A leucine in a loop near the N-terminus marks this site on a bacterial CBS domain-containing protein. Around it lie other hydrophobic side chains and a scattering of charged ones.

Target sequence: MTIQSIAIKDYMSASLVMFTPEMEIMKAIQVLVKNCISAAPVINERGDLVGLLSEKECMKVAINAGYHEQHGGQVLDYMTAEVITVEADNTIIDMAKLFLKIGPRHYPVMEDNRLVGQMSRRDVLRALVDINKR

Starting design, an 85-residue minibinder: DLLEVLERAVREAEENGEDVAAVLFEAQIALYRSGGPPVYAPDPEEAVRQIERMLAILGDRDPQWARAYRIQLAIYREEVERRRQ

Predicted starting complex, target first:
Amino acid sequence: MTIQSIAIKDYMSASLVMFTPEMEIMKAIQVLVKNCISAAPVINERGDLVGLLSEKECMKVAINAGYHEQHGGQVLDYMTAEVITVEADNTIIDMAKLFLKIGPRHYPVMEDNRLVGQMSRRDVLRALVDINKR
Amino acid sequence: DLLEVLERAVREAEENGEDVAAVLFEAQIALYRSGGPPVYAPDPEEAVRQIERMLAILGDRDPQWARAYRIQLAIYREEVERRRQ
Repeated sequence: MTIQSIAIKDYMSASLVMFTPEMEIMKAIQVLVKNCISAAPVINERGDLVGLLSEKECMKVAINAGYHEQHGGQVLDYMTAEVITVEADNTIIDMAKLFLKIGPRHYPVMEDNRLVGQMSRRDVLRALVDINKR
Repeated sequence: DLLEVLERAVREAEENGEDVAAVLFEAQIALYRSGGPPVYAPDPEEAVRQIERMLAILGDRDPQWARAYRIQLAIYREEVERRRQ
């Protein structure tokens, strides 16, 4: 097996934190803050990826609370629906090229429009280490 | 000691009604000896185990979060079955 033929699905990680659109926004922020994570995917009841909620989007919550005294709302009201994703059959090299650009630190991994994992720079590096062992 | 800090965090989250945060801290305690963060699992088998643990701890306390965990569980159980083939 060469580095050019390694699919990201073989090295991606599984997210244990996901939101639904109907979740209370403040509960979602609390989870992000208390668990020191910067973003999490938003899934509907069918398991489809419908958005991303990040600290960036959550700054809008702080602005609304400050200017409009709006403390409630749902993840749906603040999430971004335009999520940059990668496909499970993309290669580790494709991911390495993508991570060299300015952009997200993690990418959701999709297969047949289903969220199946996420990739980080560390996952790419782990693949490189493993190919050297083989 | 990190275990004492995490155990205090669980108690505080439970006292404040932060049930999902408590579940995540409990998962972190369970993984302490193995050294992984509880926000990601290395594979779908471990994801299933961690989500099952989270659901057992959460129980009926937060239906929205229980539903989100059941959706995640279905995703990862399906992936486990695919990898077995």

All structures and binding effects described here are computed predictions, not measurements. Each variant is made from the best design so far, called the baseline, and compared with it.

## Variant 1: E18D+A21Q

The binder's loop residue Glu18 becomes aspartate, and Ala21 in helix 2 becomes glutamine. Their original contacts are unknown because the starting design cannot be placed reliably. The variant scores above the start and becomes the baseline. Asp18 forms a salt bridge with target Lys34, while Gln21 rests against that lysine and hydrogen-bonds to target Asn35. Either or both may help fix the binder's orientation.

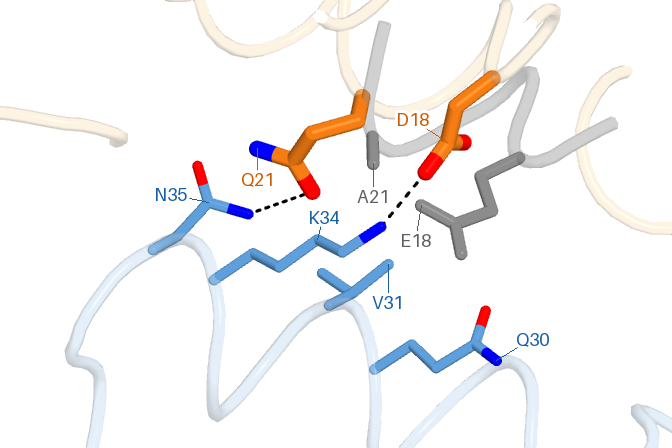
E18D+A21Q near target Val31, Lys34 and Asn35, with old side chains in gray, new ones in orange and target residues in blue. These views use one predicted model apiece and draw its polar contacts as dashes; the discussion ignores those that don't recur across predictions.

## Variant 2: E78D

Glu78 in binder helix 4, which pairs with target Arg114, is shortened by one carbon. Predicted affinity is essentially unchanged, and the baseline stays. Asp78 makes no lasting contact, suggesting that this salt bridge contributes little.

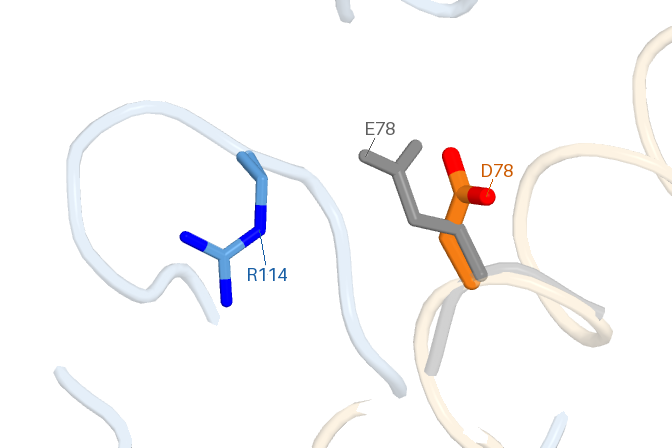
E78D beside target Arg114.

## Variant 3: A41F+A68E

The binder's loop residue Ala41 shares a backbone hydrogen bond with target Ala14, and Ala68 in helix 4 grazes target Met18, Thr20 and Met23. Replacing them with phenylalanine and glutamate is predicted to impair binding severely. No reliable pose emerges. The ring may crowd the paired backbones, or the acid may sit poorly beside the methionines.

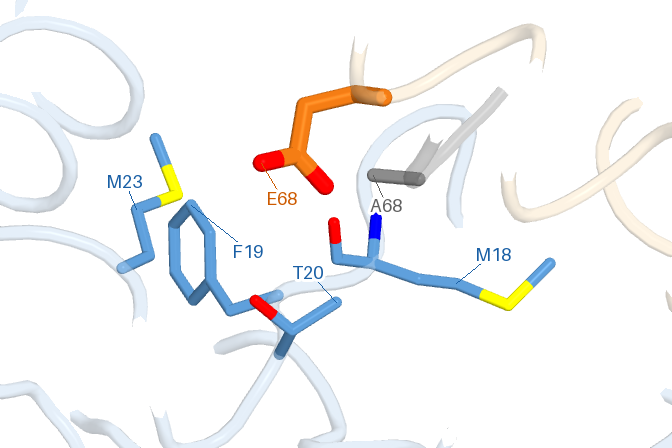
A68E with target Met18, Phe19, Thr20 and Met23.

## Variant 4: A41F+R83E

Binder Ala41, the backbone partner of target Ala14, again becomes phenylalanine. Arg83 in helix 4, lightly touching target Lys9 and Met12, has its charge reversed. This pair scores far below the baseline and has no dependable placement. Suspicion falls on A41F, shared with the previous variant, although it is never tested alone.

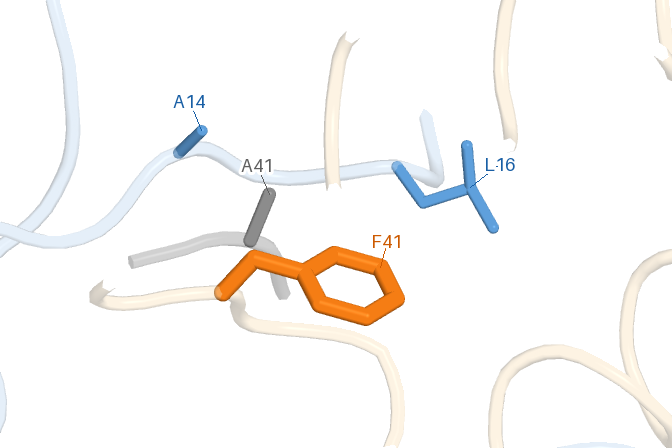
A41F beside target Ala14 and Leu16.

## Variant 5: A41L+I71E

Leucine replaces binder Ala41 opposite target Ala14, and glutamate replaces Ile71, a helix 4 residue lying against target Ile43 and Glu45. Predicted affinity is much lower, and the pose becomes uncertain. Position 41 may lack room for any large side chain, but I71E could also be responsible, since it trades a hydrophobic contact for an acid near another acid.

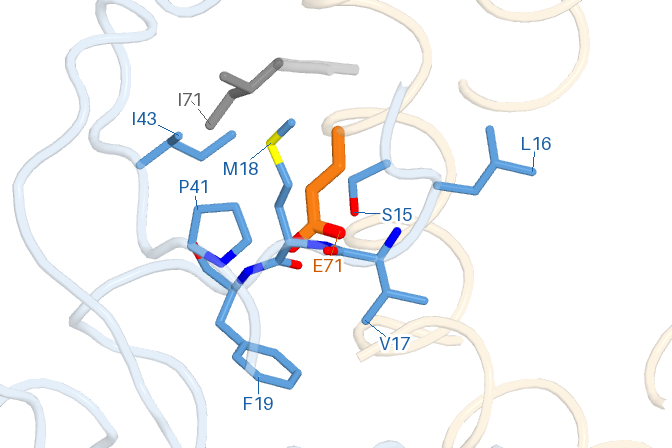
I71E laid onto the baseline pose, with target residues including Met18, Phe19 and Ile43.

## Variant 6: L24W+Q72W

Tryptophans replace binder Leu24 in helix 2, which contacts target Val31, and Gln72 in helix 4, which contacts target Met18. The variant is expected to be a far weaker binder, and its position on the target is unresolved. Both original side chains already reach the surface, so one or both indole rings probably overfill the space.

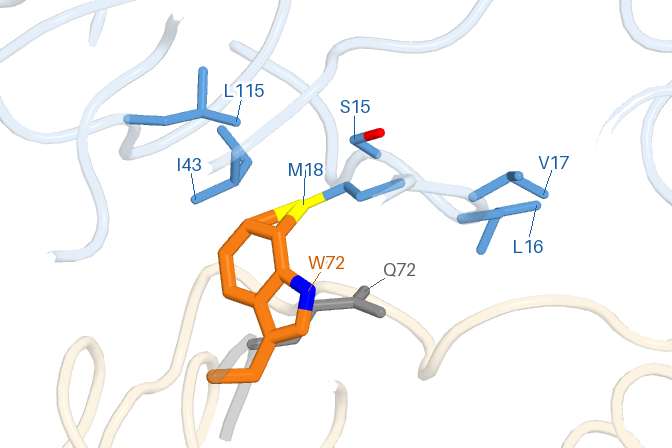
Q72W with target residues including Met18, Ile43 and Leu115.

## Variant 7: L24A+R67Y

Binder Leu24, against target Val31, is cut back to alanine. Arg67 in helix 4, which lies along target Glu45 and forms a salt bridge with it, becomes tyrosine. The result scores far below the baseline, without a trustworthy pose. Lost hydrophobic surface and a lost charge pair are both plausible causes.

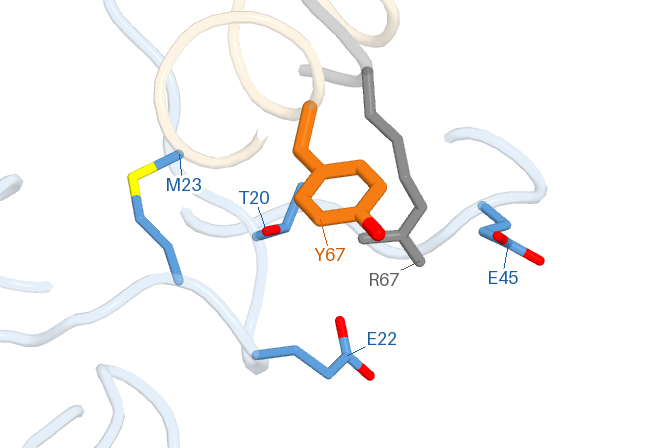
R67Y laid onto the baseline pose near target Thr20, Glu22, Met23 and Glu45.

## Variant 8: Y40I+I75N

The binder's loop residue Tyr40, resting on target Ser15 and Gln118, becomes isoleucine. Ile75 in helix 4, against target Ile43 and Gly47, becomes asparagine. Together they are predicted to impair binding greatly, and no convincing complex forms. Isoleucine may be a poor substitute for a flat ring, while asparagine puts a polar amide on a nonpolar patch.

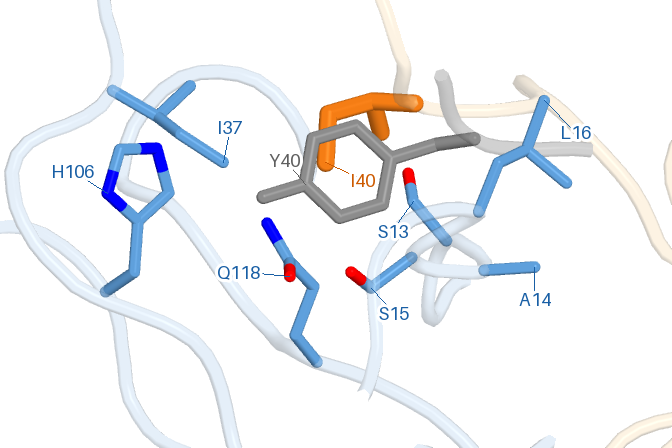
Y40I among target residues including Ser15, His106 and Gln118.

## Variant 9: P37G+R67K

Glycine replaces Pro37, a binder loop residue with no persistent target contact, and lysine replaces Arg67, the partner of target Glu45. Predicted affinity is much higher, and both mutations are carried forward. Lys67 keeps the Glu45 contacts and adds a salt bridge to target Glu22. Gly37 makes no steady contact either, but its flexibility may help the loop settle against the target. The two contributions cannot be separated.

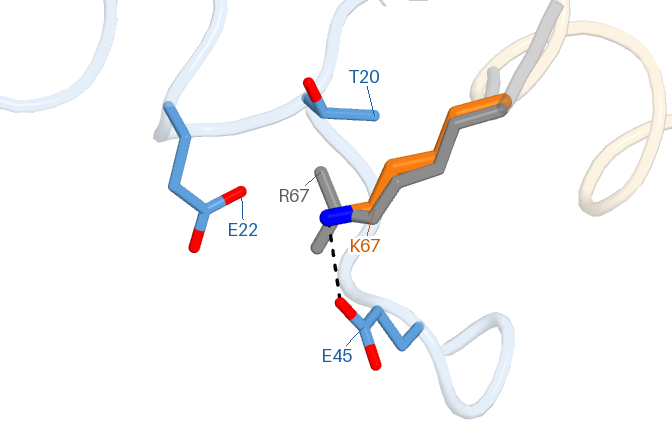
R67K with target Thr20, Glu22 and Glu45.

## Variant 10: V39S+W65F

The binder's loop residue Val39 pairs its backbone with target Leu16 and sets its side chain against target Val17, Asn35 and Ile37. Trp65 in helix 4 covers target Phe19, Met23 and Val31. With serine and phenylalanine in their places, the variant scores below the baseline.

Ser39 keeps only the backbone bond, and Phe65 exchanges target Phe19 for Lys27. Reduced hydrophobic coverage probably outweighs a new contact between binder Leu31 and target Leu16.

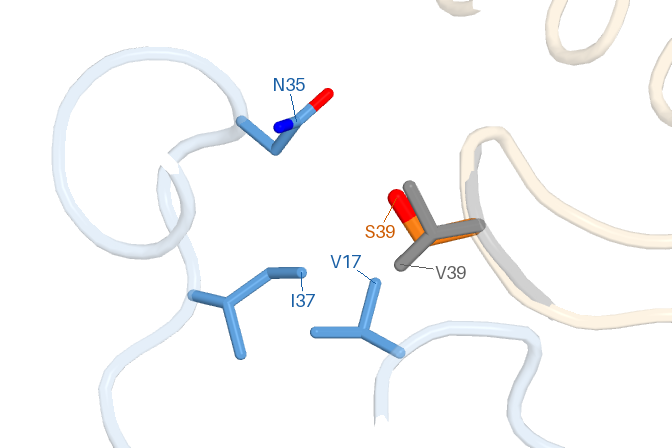
V39S beside target Val17, Asn35 and Ile37.

## Variant 11: A47E+A68L

Binder Ala47 in helix 3, brushing target Ala14 and Leu16, becomes glutamate. Ala68, just reaching target Met18, Thr20, Met23 and Ile43, becomes leucine. A much weaker binder is expected, with no well-defined pose. Both charged and hydrophobic replacements at position 68 now accompany large losses, hinting at limited room, though neither comes alone.

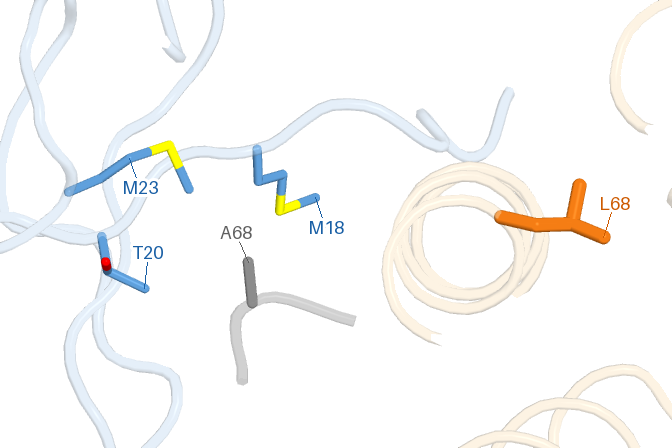
A68L laid onto the baseline pose near target Met18, Thr20 and Met23.

## Variant 12: V39R

Arginine replaces binder Val39, which bonds to the backbone of target Leu16 and nestles against Val17, Asn35 and Ile37. This single mutation is predicted to impair binding sharply.

The binder shifts, and Arg39 forms salt bridges with target Glu111 and Asp112 while touching Val116. Binder Gln21, Leu24 and Tyr40 lose their respective contacts with target Asn35, Val31 and Ser15, and new contacts from binder Phe25 and Tyr40 do not compensate. The valine's niche apparently cannot hold a long, charged side chain.

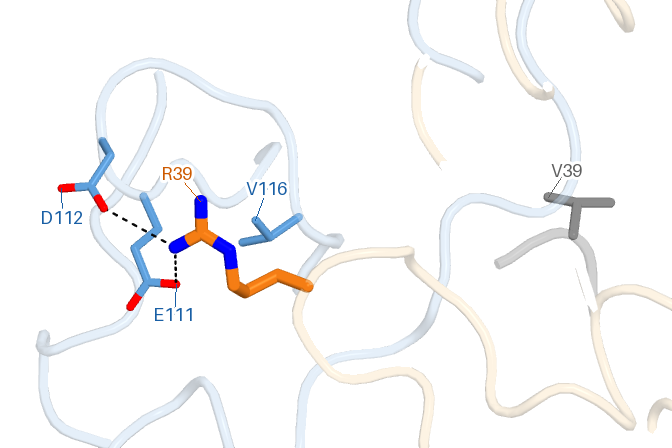
V39R with target Glu111, Asp112 and Val116, the old binder laid onto the new pose.

## Variant 13: Q21R+E79V

Binder Gln21, which contacts target Lys34 and Asn35, becomes arginine. Valine replaces Glu79 in helix 4, which pairs with target Arg114, touches Val116 and sits near the like-charged Glu111. Predicted affinity is lower.

Arg21 holds no stable contact, and binder Asp18 loses its bridge to target Lys34, perhaps because arginine repels the lysine. Val79 retains only target Val116. Binder Ala41 gains contact with target Leu16, and binder Gln64 swaps packing for a hydrogen bond at target Lys27, but the lost polar pairings seem to matter more.

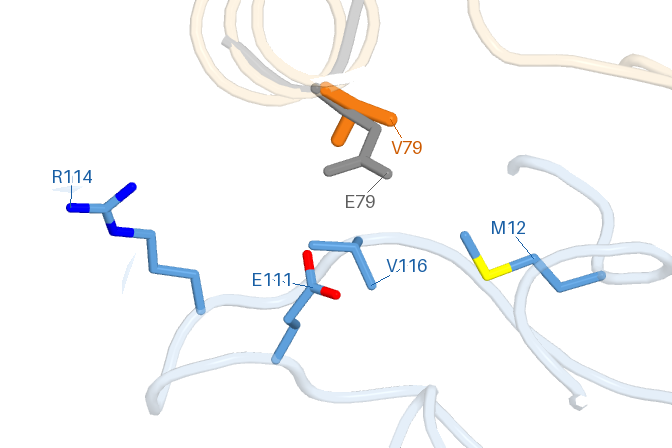
E79V with target Met12, Glu111, Arg114 and Val116.

## Variant 14: Q21V+V39E

Valine replaces binder Gln21, the hydrogen-bond partner of target Asn35, and glutamate replaces Val39, which sits against target Val17, Asn35 and Ile37. The variant scores far below the baseline and cannot be positioned with confidence. Charge again seems unsuited to position 39, though losing the glutamine's hydrogen bond may also contribute.

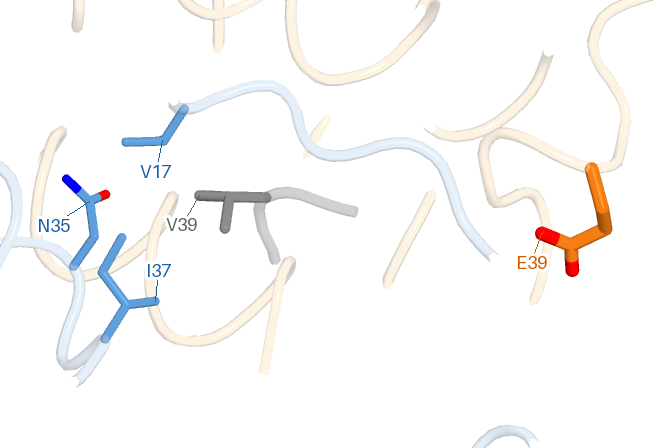
V39E laid onto the baseline pose beside target Val17, Asn35 and Ile37.

## Variant 15: Y40F+I75M

Binder Tyr40, now against target Ser15, His106 and Gln118, loses its hydroxyl. Ile75, on target Ile43 and Gly47, becomes methionine. This variant is expected to be a stronger binder and becomes the baseline.

Phe40 retains the Ser15 and Gln118 contacts. Met75 keeps the isoleucine's partners and also reaches target Met18 and Leu115, so its flexible chain may fill the hydrophobic patch better, although Y40F could share the credit. Binder Glu78 loses its bridge to target Arg114, again suggesting that it is dispensable.

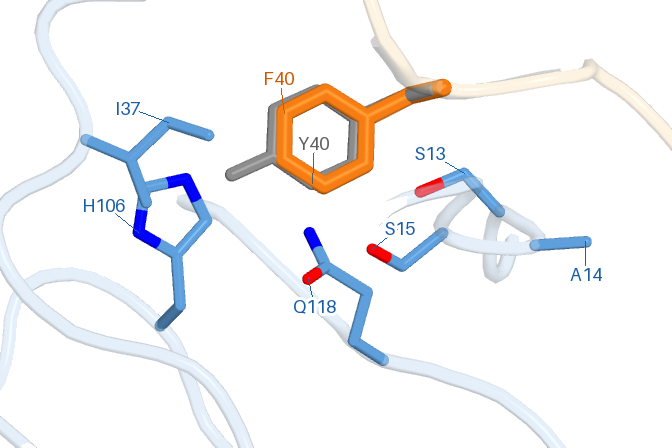
Y40F among target residues including Ser15, His106 and Gln118.

## Variant 16: A27V+Q64I

Binder Ala27 in helix 2, which skims target Leu16, becomes valine. Isoleucine replaces Gln64 in helix 4, which hydrogen-bonds to the backbone of target Glu22 and Glu24 and lies against Met23, Glu24 and Lys27. Predicted affinity is far lower, and no clear pose remains. An isoleucine side chain cannot make those hydrogen bonds, and valine may crowd target Leu16.

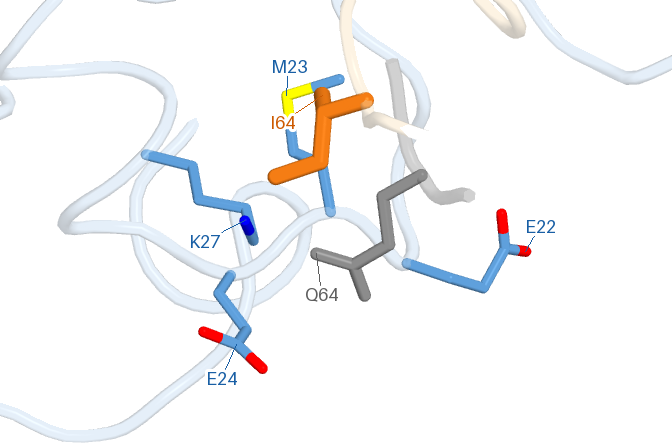
Q64I laid onto the baseline pose near target Glu22, Met23, Glu24 and Lys27.

## Variant 17: P38L+F40Y

In the binder loop, Pro38, which has no regular target partner, becomes leucine, and Phe40, on target Ser15 and Gln118, returns to tyrosine. The pair is predicted to impair binding heavily.

Leu38 takes up contact with target Val17, while binder Val39 loses target Val17, Asn35 and the backbone bond to Leu16. Tyr40 also disengages. Since earlier baselines accommodate this tyrosine, the likelier cause is P38L rearranging the loop.

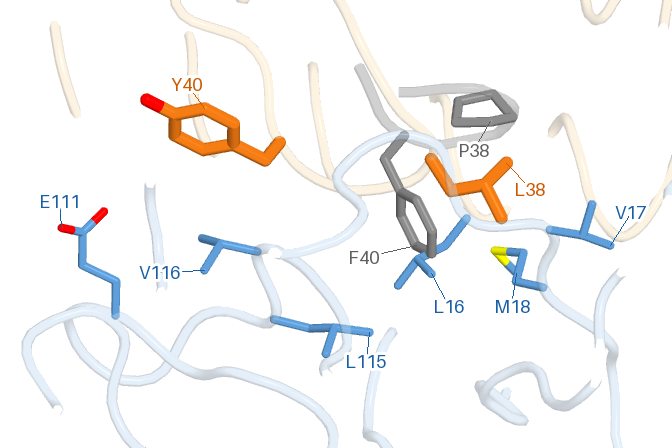
P38L+F40Y with target residues including Leu16, Val17 and Met18, the old binder laid onto the new pose.

## Variant 18: Y69F

Tyr69 in binder helix 4, in marginal contact with target Leu16, becomes phenylalanine. The variant scores above the baseline and is kept. Phe69 still only grazes the leucine, so its own contacts do not explain the gain. Binder Met54 now meets target Leu16, however, suggesting that removing the hydroxyl lets nearby side chains close in.

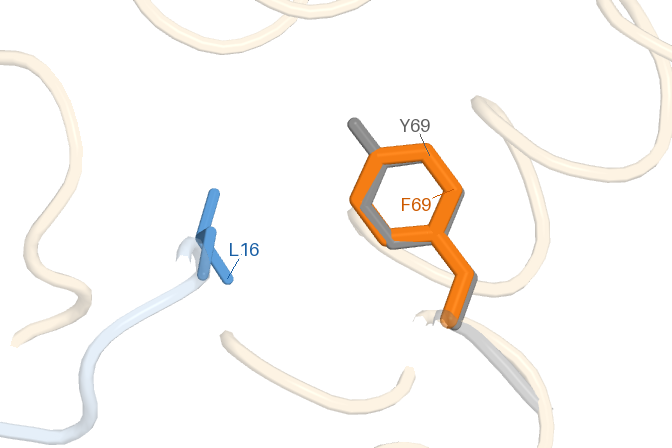
Y69F beside target Leu16.

## What the target wants

Variant 18 is the best design overall. It carries E18D+A21Q+P37G+Y40F+R67K+Y69F+I75M, scores far above the start and has a confidently modelled interface.

Final sequence: DLLEVLERAVREAEENGDDVQAVLFEAQIALYRSGGGPVFAPDPEEAVRQIERMLAILGDRDPQWAKAFRIQLAMYREEVERRRQ

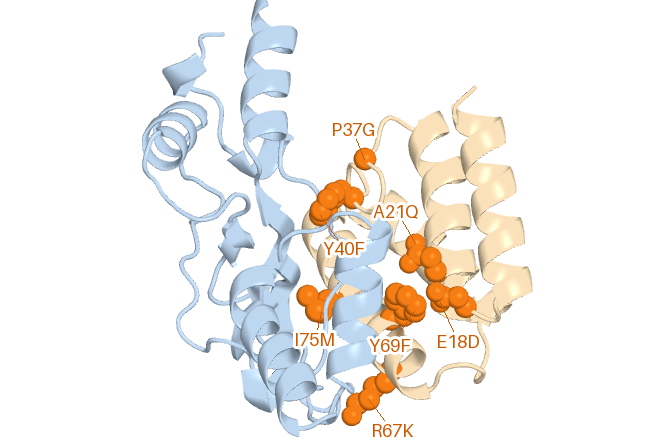
The final complex, with the target in pale blue, the binder in pale orange and side chains that differ from the start as orange spheres.

The predictions favor a binder loop that pairs its backbone with target Leu16 and Ala14 through positions 39 and 41. The preferred loop has a compact hydrophobic valine at 39, an aromatic ring at 40 and a small alanine at 41, preceded by Gly37 and Pro38. Binder Gln50, Ile51 and Met54 gather around target Leu16, and phenylalanine is favored over tyrosine nearby at 69.

Further packing comes from binder Leu24 on target Val17 and Val31, Trp65 on target Phe19, Met23 and Val31, and Ile71, Gln72 and Met75 across the target patch formed by Met18, Ile43 and Leu115.

Among polar residues, the predictions favor glutamine at 64 for the target backbone, lysine at 67 beside target Glu45, and Asp18 with Gln21 facing target Lys34 and Asn35. Binder Asp62 and Glu79 pair with target Lys27 and Arg114, whereas the salt bridge from position 78 appears optional.

The clearest thing to avoid is a charged side chain at binder position 39. Evidence from paired mutations also argues, less directly, against enlarging the alanines at 27, 41, 47 and 68, greatly resizing Leu24, placing polar residues at 71 or 75, or putting leucine at 38.